# Fitting a nanobody to a Ner DNA-binding protein

The surface this nanobody covers is made of a loop near the target's N terminus, the helix that follows it, and a neighbouring turn between two later helices. It offers acidic side chains on one side and a hydrophobic patch on the other. The target is a Ner winged helix-turn-helix DNA-binding domain-containing protein from Acetobacteraceae. Every structure and outcome here is computed, with a structure prediction model's interface score standing in for an assay.

Target sequence: MAQKPMGMHPEDIKAALRKMFGSLAAFSVMIGRDSRAVSKTIATPGYSVPIEREIAKALKVAVKAIWPDRYHSDGTPVSFVVPRIPTALRGSAHRQNEVAA

Starting nanobody: QVQLVESGGGLVQAGGSLRLSCAASGFTSTSKVMHWYRQAPGKEREWVAAIDVDDGSTHYADSVKGRFTISRDNAKNTVYLQMNSLKPEDTAVYYCNVSVMTRILDFRNYWGQGTQVTVSA

Backbone model:
């Protein structure tokens, strides 16, 4: 049985991006986002799947290889759910996990 | 190839201090972030601290902030973890780690064999 892949530690991701682009803020602006957006994406699972993909593209690593816990085995992103969904969200109850940090 | 060797573990009473060392050799990569992890019996390995050996920036897990200090001596290719105000909860095997981007689409992780830290109440 293969061991669960570890992914990239946030500090490894940040160090690689800083070396390529000078800062996380510079990379955020380069991809057309708020200057803190890349930093928030690294820290907070589910903050932005599109930004996760931009980071993966920049590092030339598959997005699931960077964040194995943020993606299902088929490569689709994990849904992040508030633990209590208000009853105003009728139909079937949907639960989205807060990504463990 | 990179080899990592930890030392400096031991038995210490709560409130005491220890300094761990991680000597790196096999210099195939010039830029890296060096990490300390720890693993207590029956628990998952936990990240503790990191230092970017190029710019000296440091990062800590919340559980050790203010008590542990990571530092480097680049001339000796050695990273240190100064552990102060130790608690029984800090008891674990401490591992040094570096992840190196080898080629497109891959990371390679290098781990030391670990050094035991035991903090008695």
């Amino acid at each position: 049985m293969a061991q669960k892949p570890m992914g990239m530690h946030p500090e490894d991701i940040k160090a690689a991006l800083r070396k390529m682009f000078g800062s996380l803020a510079a990379f955020s602006v380069m991809i057309g986002r708020d200057s803190r957006a890349v930093s928030k994406t690294i820290a907070t699972p589910g903050y932005s799947v599109p930004i996760e993909r931009e980071i993966a593209k920049a590092l030339k690593v598959a997005v699931k290889a960077i964040w194995p816990d943020r993606y299902h085995s088929d490569g689709t992103p994990v849904s992040f759910v508030v633990p209590r969904i208000p009853t105003a969200l009728r139909g079937s109850a949907h639960r989205q996990n807060e990504v463990a940090a | 190839q990179v080899q990592l060797v930890e030392s400096g573990g031991g038995l210490v009473q709560a409130g005491g201090s220890l300094r761990l060392s991680c000597a790196a050799s096999g210099f195939t990569s010039t830029s890296k972030v060096m990490h300390w992890y720890r693993q207590a019996p029956g628990k998952e390995r936990e990240w503790v601290a990191a230092i970017d050996v190029d710019d000296g920036s440091t990062h800590y897990a919340d559980s050790v902030k203010g008590r542990f200090t990571i530092s480097r001596d680049n001339a000796k290719n050695t990273v240190y973890l100064q552990m102060n105000s130790l608690k029984p909860e800090d008891t674990a095997v401490y591992y040094c780690n570096v992840s190196v981007m080898t080629r497109i689409l891959d990371f390679r992780n290098y781990w030391g064999q670990g050094t035991q830290v035991t903090v008695s109440a």

In the starting model, the binder's H35 and H59 hydrogen bond to target D12 and E11, respectively. Binder W47 hydrogen bonds to target H9, against which both W47 and H35 rest. From CDR3, the third binding loop, M101 and L105 lie against target V61, F107 meets target M8, and the L105 backbone bonds to that of target K60. Framework residue W111 covers target M6.

Each step applies script-chosen mutations to the baseline, the best nanobody so far.

## The acidic helix and its surroundings

Step 1, H35R/D54A, ranks far lower than the starting design. Binder H35 had been seated against target H9 and bonded to D12, while binder D54 only grazed target K19. Arginine might seem a natural partner for an aspartate, but it may be too long for this spot. The model cannot place the variant reliably, and either mutation could be responsible.

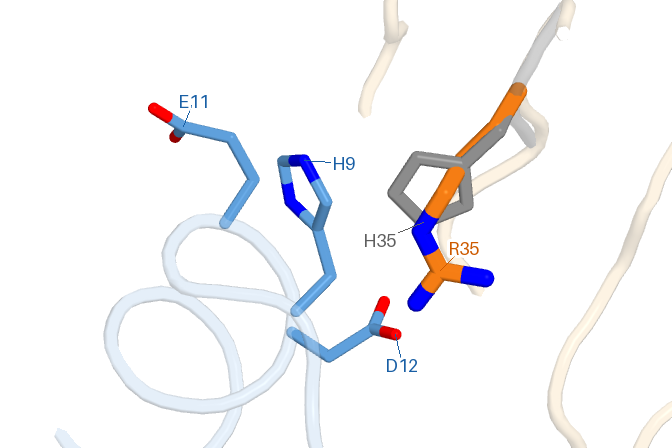
H35R near target H9, E11 and D12, with the variant laid onto the earlier pose and the old side chain in gray, the new in orange and target residues in blue. The close-ups each come from a single predicted structure, whose polar contacts are dashed; some don't hold up in repeat predictions, and the text doesn't count them.

Step 2 tries V33I/I104P, which is inferior by the score. Binder V33 had brushed target E11, D12 and A15, and binder I104 had brushed target K60. Extra bulk beside the helix or a stiffer CDR3 could be the cost, but there is no dependable pose to check.

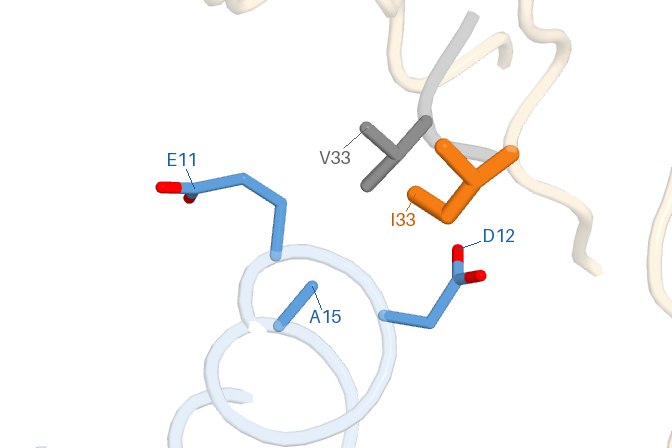
V33I beside target E11, D12 and A15.

With D54K/F107Y, step 3 is predicted to bind much more weakly. Lysine brings a positive charge near target K19, and tyrosine adds a hydroxyl to the ring that lay on target M8. Both are plausible liabilities, though the variant's placement is too uncertain to confirm either.

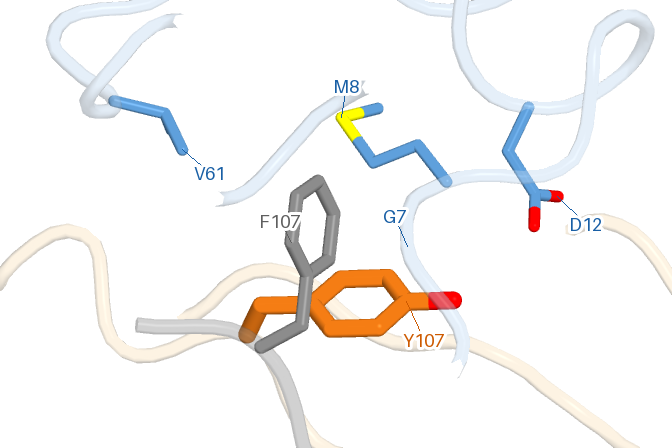
F107Y laid onto the earlier pose, among target G7, M8, D12 and V61.

V33I/S99N, in step 4, ranks far lower. Both original side chains sat just within reach of target D12, so enlarging them together may crowd that acid. This is only an inference, as the model settles on no convincing arrangement.

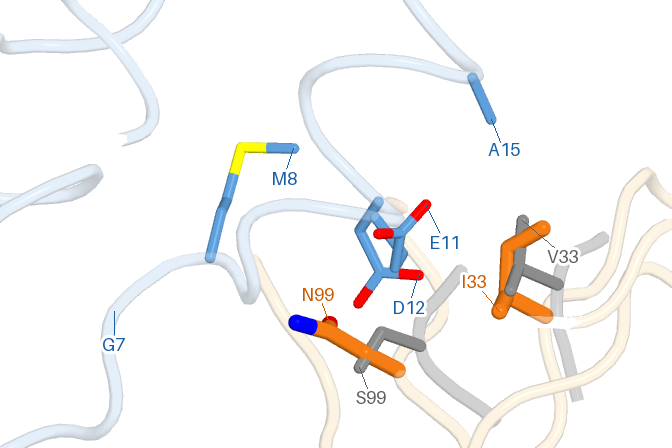
V33I/S99N with target G7, M8, E11, D12 and A15.

Step 5 makes S99P alone, and predicted binding weakens. The serine's light touch on target D12 gives way to an unreliable pose. Proline removes both a hydroxyl and a backbone hydrogen bond donor, which may disturb the base of CDR3.

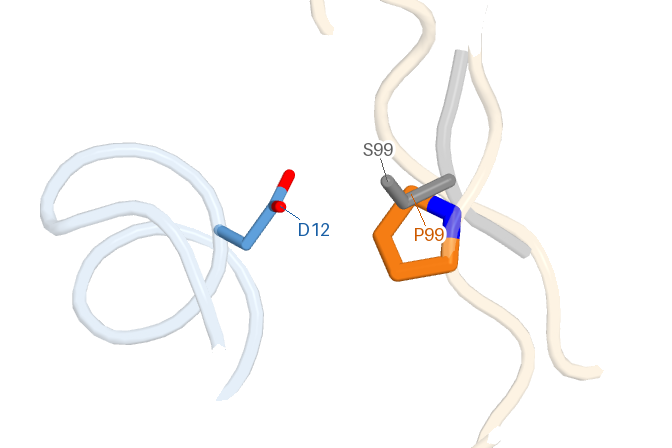
S99P next to target D12.

In step 6, D54E/S57T is far inferior by the score. Binder D54 had scarcely reached target K19, and binder S57 had no consistent partner. The variant has no trustworthy pose, and those old contacts do not explain so large a drop. The starting design remains the baseline.

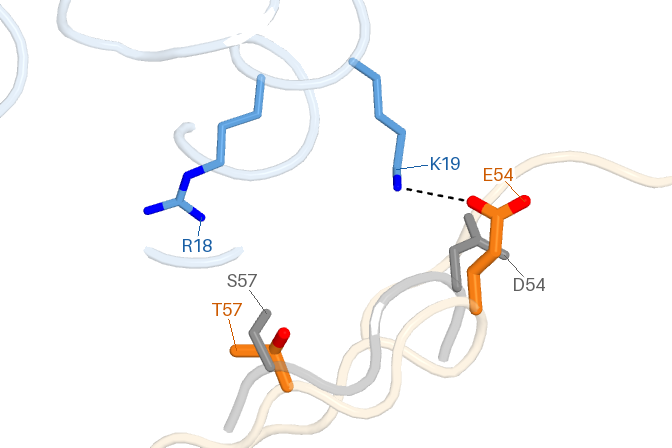
D54E/S57T near target R18 and K19.

## CDR3 and the hydrophobic patch

Step 7, L105G/D106G, ranks higher and becomes the baseline. Binder L105 gives up its packing on target V61 and its backbone bond to target K60, while D106 had no stable contact to lose. The glycines only skim target L59, K60 and V61, but binder M101 now settles against L59. Glycine allows backbone shapes that other residues resist, so the loop may be finding a better overall fit.

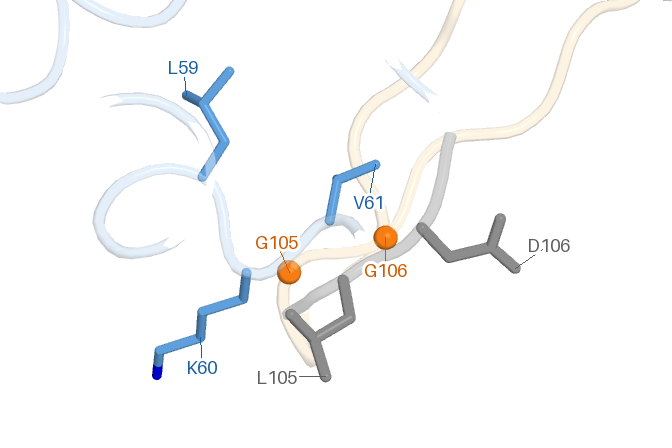
L105G/D106G by target L59, K60 and V61, with the old binder laid onto the new pose.

D52S/G106A follows in step 8 and is predicted to bind more weakly. Binder position 52 loses its faint contact with target A15. Alanine at 106 still grazes target K60 and V61 but no longer L59. Even a methyl group may restrict this turn, though its effect cannot be separated from that of D52S.

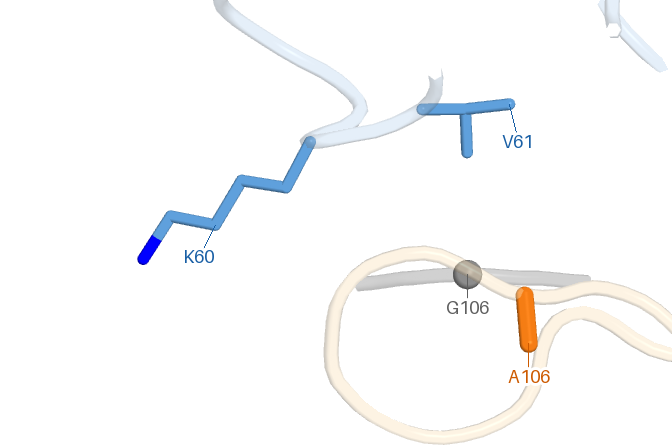
G106A beside target K60 and V61.

Step 9 restores leucine with G105L and ranks lower. Where glycine skimmed target L59, K60 and V61, leucine finds no lasting partner. New contacts elsewhere, from binder R45 to target Q3 and binder F107 to target D12, do not compensate. This lone mutation shows that G105 matters to the baseline, perhaps through the shape it permits.

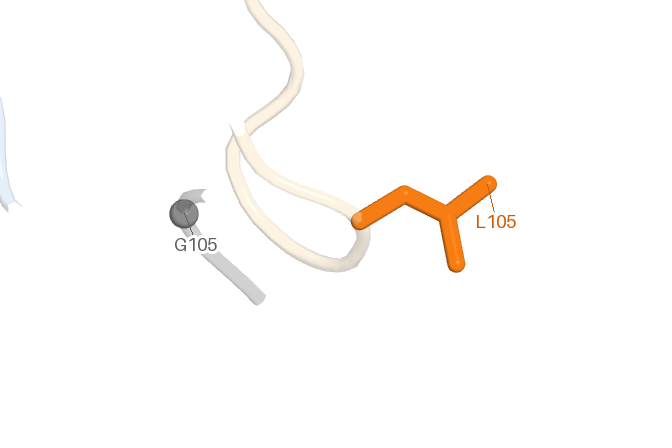
G105L with the old binder laid onto the new pose and no target residue close enough to draw.

For N109Q, step 10, the score is essentially unchanged, and the mutation is not kept. Asparagine had just reached target G7, whereas the longer glutamine hydrogen bonds to its backbone. Binder S99 also closes on target D12. A new hydrogen bond can merely replace one with water, which may be why nothing is gained.

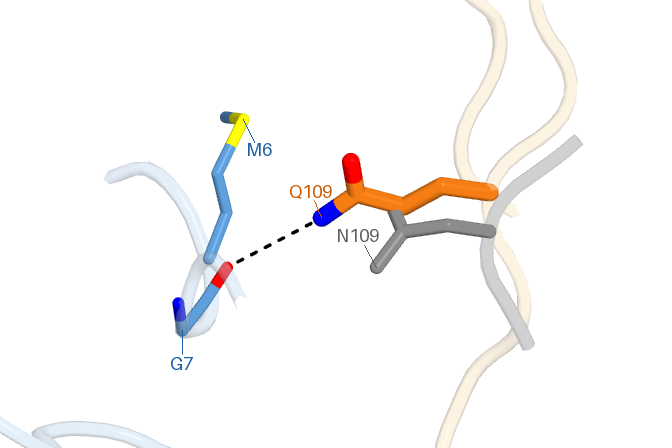
N109Q alongside target M6 and G7.

Step 11, K32Q/M101L, is predicted to bind more tightly, and both mutations carry forward. Binder position 101 trades its packing on target L59 for target M8, while position 32 has no regular contact before or after. Leucine is branched and less flexible than methionine and may fit the patch better, but the gain belongs to the pair.

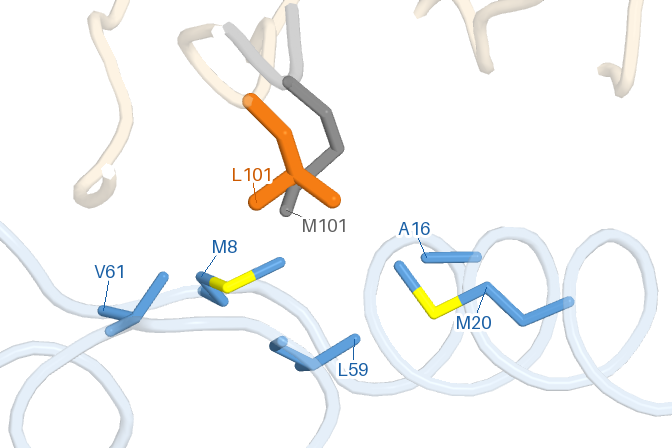
M101L among target M8, A16, M20, L59 and V61.

Step 12 introduces G105A/G106Q and ranks far lower. In the baseline, binder G106 now makes a backbone hydrogen bond with the backbone of target K60. Glutamine loses that bond, and binder L101 comes off target M8, although A105 does press against K60. As in steps 8 and 9, side chains on this turn seem to work against the loop's fit.

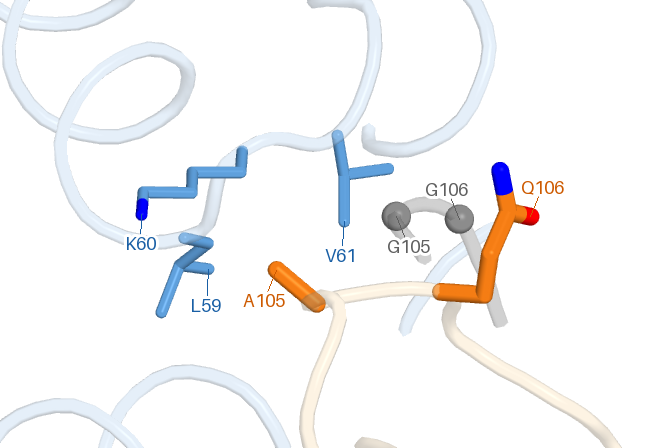
G105A/G106Q at target L59, K60 and V61.

## The rim around target A15 and K19

R103G, in step 13, comes out about level with the baseline and is left behind. Neither arginine nor glycine holds on to the target. Elsewhere, binder D54 gains a salt bridge with target K19, but such pairs often contribute little when exposed to water, as may be the case here.

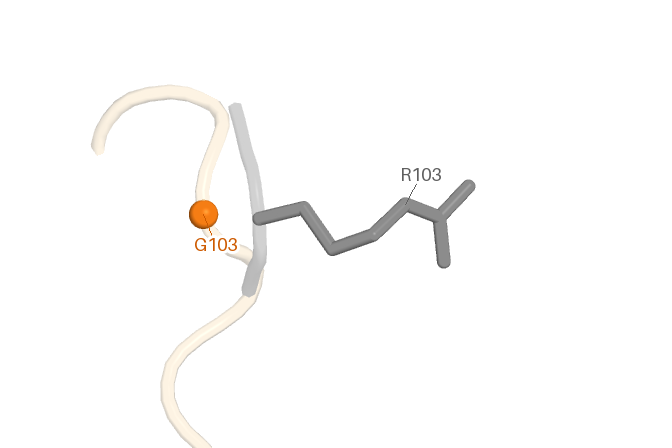
R103G, with no target residue near enough to be shown.

Step 14, S31I, is superior by the score and joins the baseline. Serine had rested against target K19, yet isoleucine makes no persistent contact. Instead, its binder neighbour Q32 now lies against target A15 and hydrogen bonds to that residue's backbone. The benefit looks indirect: isoleucine may reshape CDR1 so that the glutamine from step 11 can reach the helix.

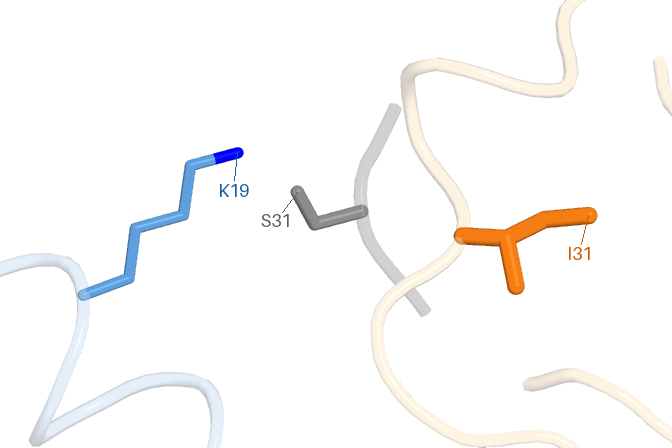
S31I near target K19.

## The surface around target M8

In step 15, H59N/L101I ranks lower. Asparagine preserves the hydrogen bond and packing with target E11, which binder A50 now also meets. Isoleucine keeps target M8 and adds V61. However, binder F107 loses target V61, and the backbone bond from binder G106 to target K60 disappears. Isoleucine may be displacing its loop neighbours, though H59N could share the blame.

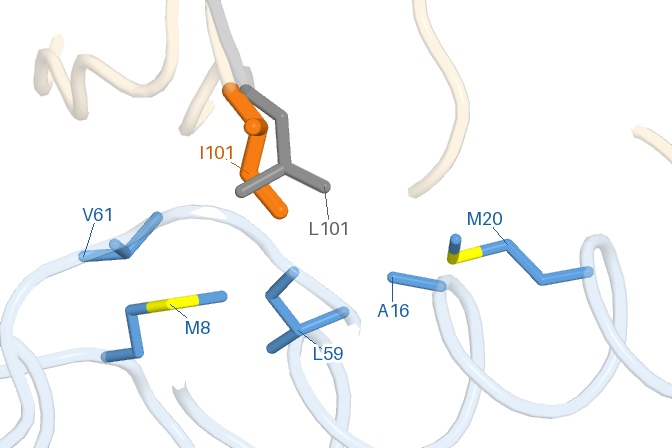
L101I amid target M8, A16, M20, L59 and V61.

Step 16 tests L101W, which is predicted to bind far more weakly. Tryptophan leaves target M8 for A16, K19 and M20, and the nanobody shifts. Binder D52 gains a salt bridge to target R18, and binder S99 and F107 engage target D12. Meanwhile, G106 loses its bond to target K60, and F107 leaves target G7 and V61. The ring appears too large for the space leucine fills.

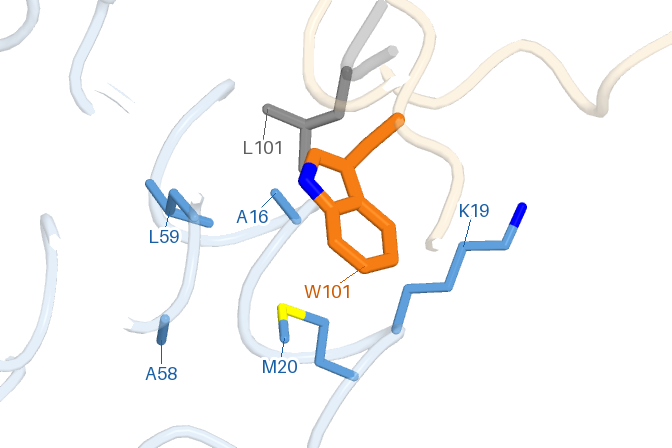
L101W with target A16, K19, M20, A58 and L59, the old binder laid onto the new pose.

F107I/N109R, step 17, is inferior by the score. Phenylalanine had spanned target G7, M8, V61 and A65, while isoleucine reaches only M8 and V61. Arginine turns a glancing contact with target M6 into packing and bonds to the backbones of M6 and G7. Binder D52 pairs with target R18 and binder L101 meets target L59, but Q32 loses its bond to target A15. The lost aromatic coverage may outweigh the additions, although the two mutations are not tested apart.

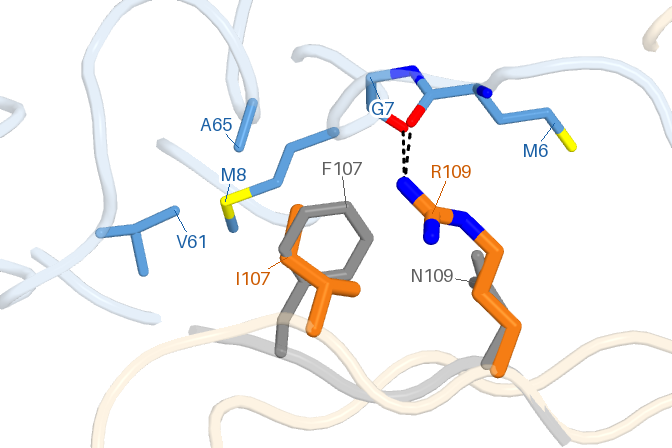
F107I/N109R against target M6, G7, M8, V61 and A65.

## The whole interface

The best design is the baseline from step 14. It carries S31I/K32Q/M101L/L105G/D106G and ranks far higher than the start, with a confidently predicted interface.

Final nanobody: QVQLVESGGGLVQAGGSLRLSCAASGFTSTIQVMHWYRQAPGKEREWVAAIDVDDGSTHYADSVKGRFTISRDNAKNTVYLQMNSLKPEDTAVYYCNVSVLTRIGGFRNYWGQGTQVTVSA

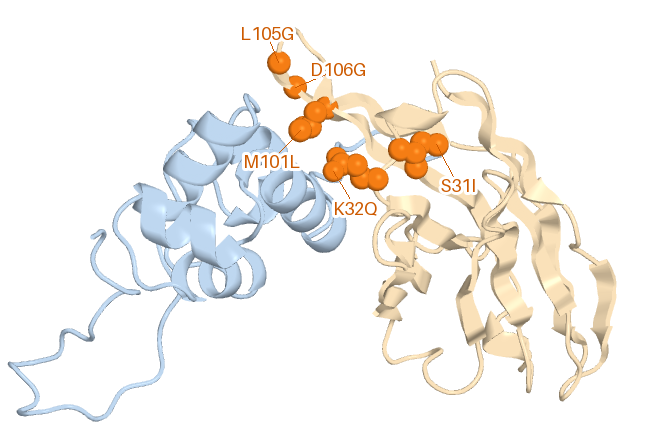
The final complex, with the target in pale blue, the binder in pale orange and side chains that differ from the start as orange spheres.

The predictions favor a binder that meets the acidic helix with hydrogen bonding side chains: H35 on target D12, H59 on target E11 and W47 on target H9, with a compact V33 beside E11. Farther along, binder Q32 bonds to the backbone of target A15, apparently helped by I31. The framework aromatics Y37 and W111 cover target M6.

On the hydrophobic side, they favor a medium-sized leucine at binder position 101 against target M8, and a phenylalanine at 107 spanning target G7, M8, V61 and A65. Glycine is preferred at both 105 and 106, with the G106 backbone bonding to target K60.

The clearest things to avoid are tryptophan at 101, leucine at 105 beside G106, and proline at 99, each of which ranks lower as a single mutation. Changes to binder V33, H35, D54, G106 and F107 also call for caution, though that evidence comes only from paired mutations. In these models, extra salt bridges and hydrogen bonds at the rim do not make up for unseating CDR3 from target M8, K60 and V61.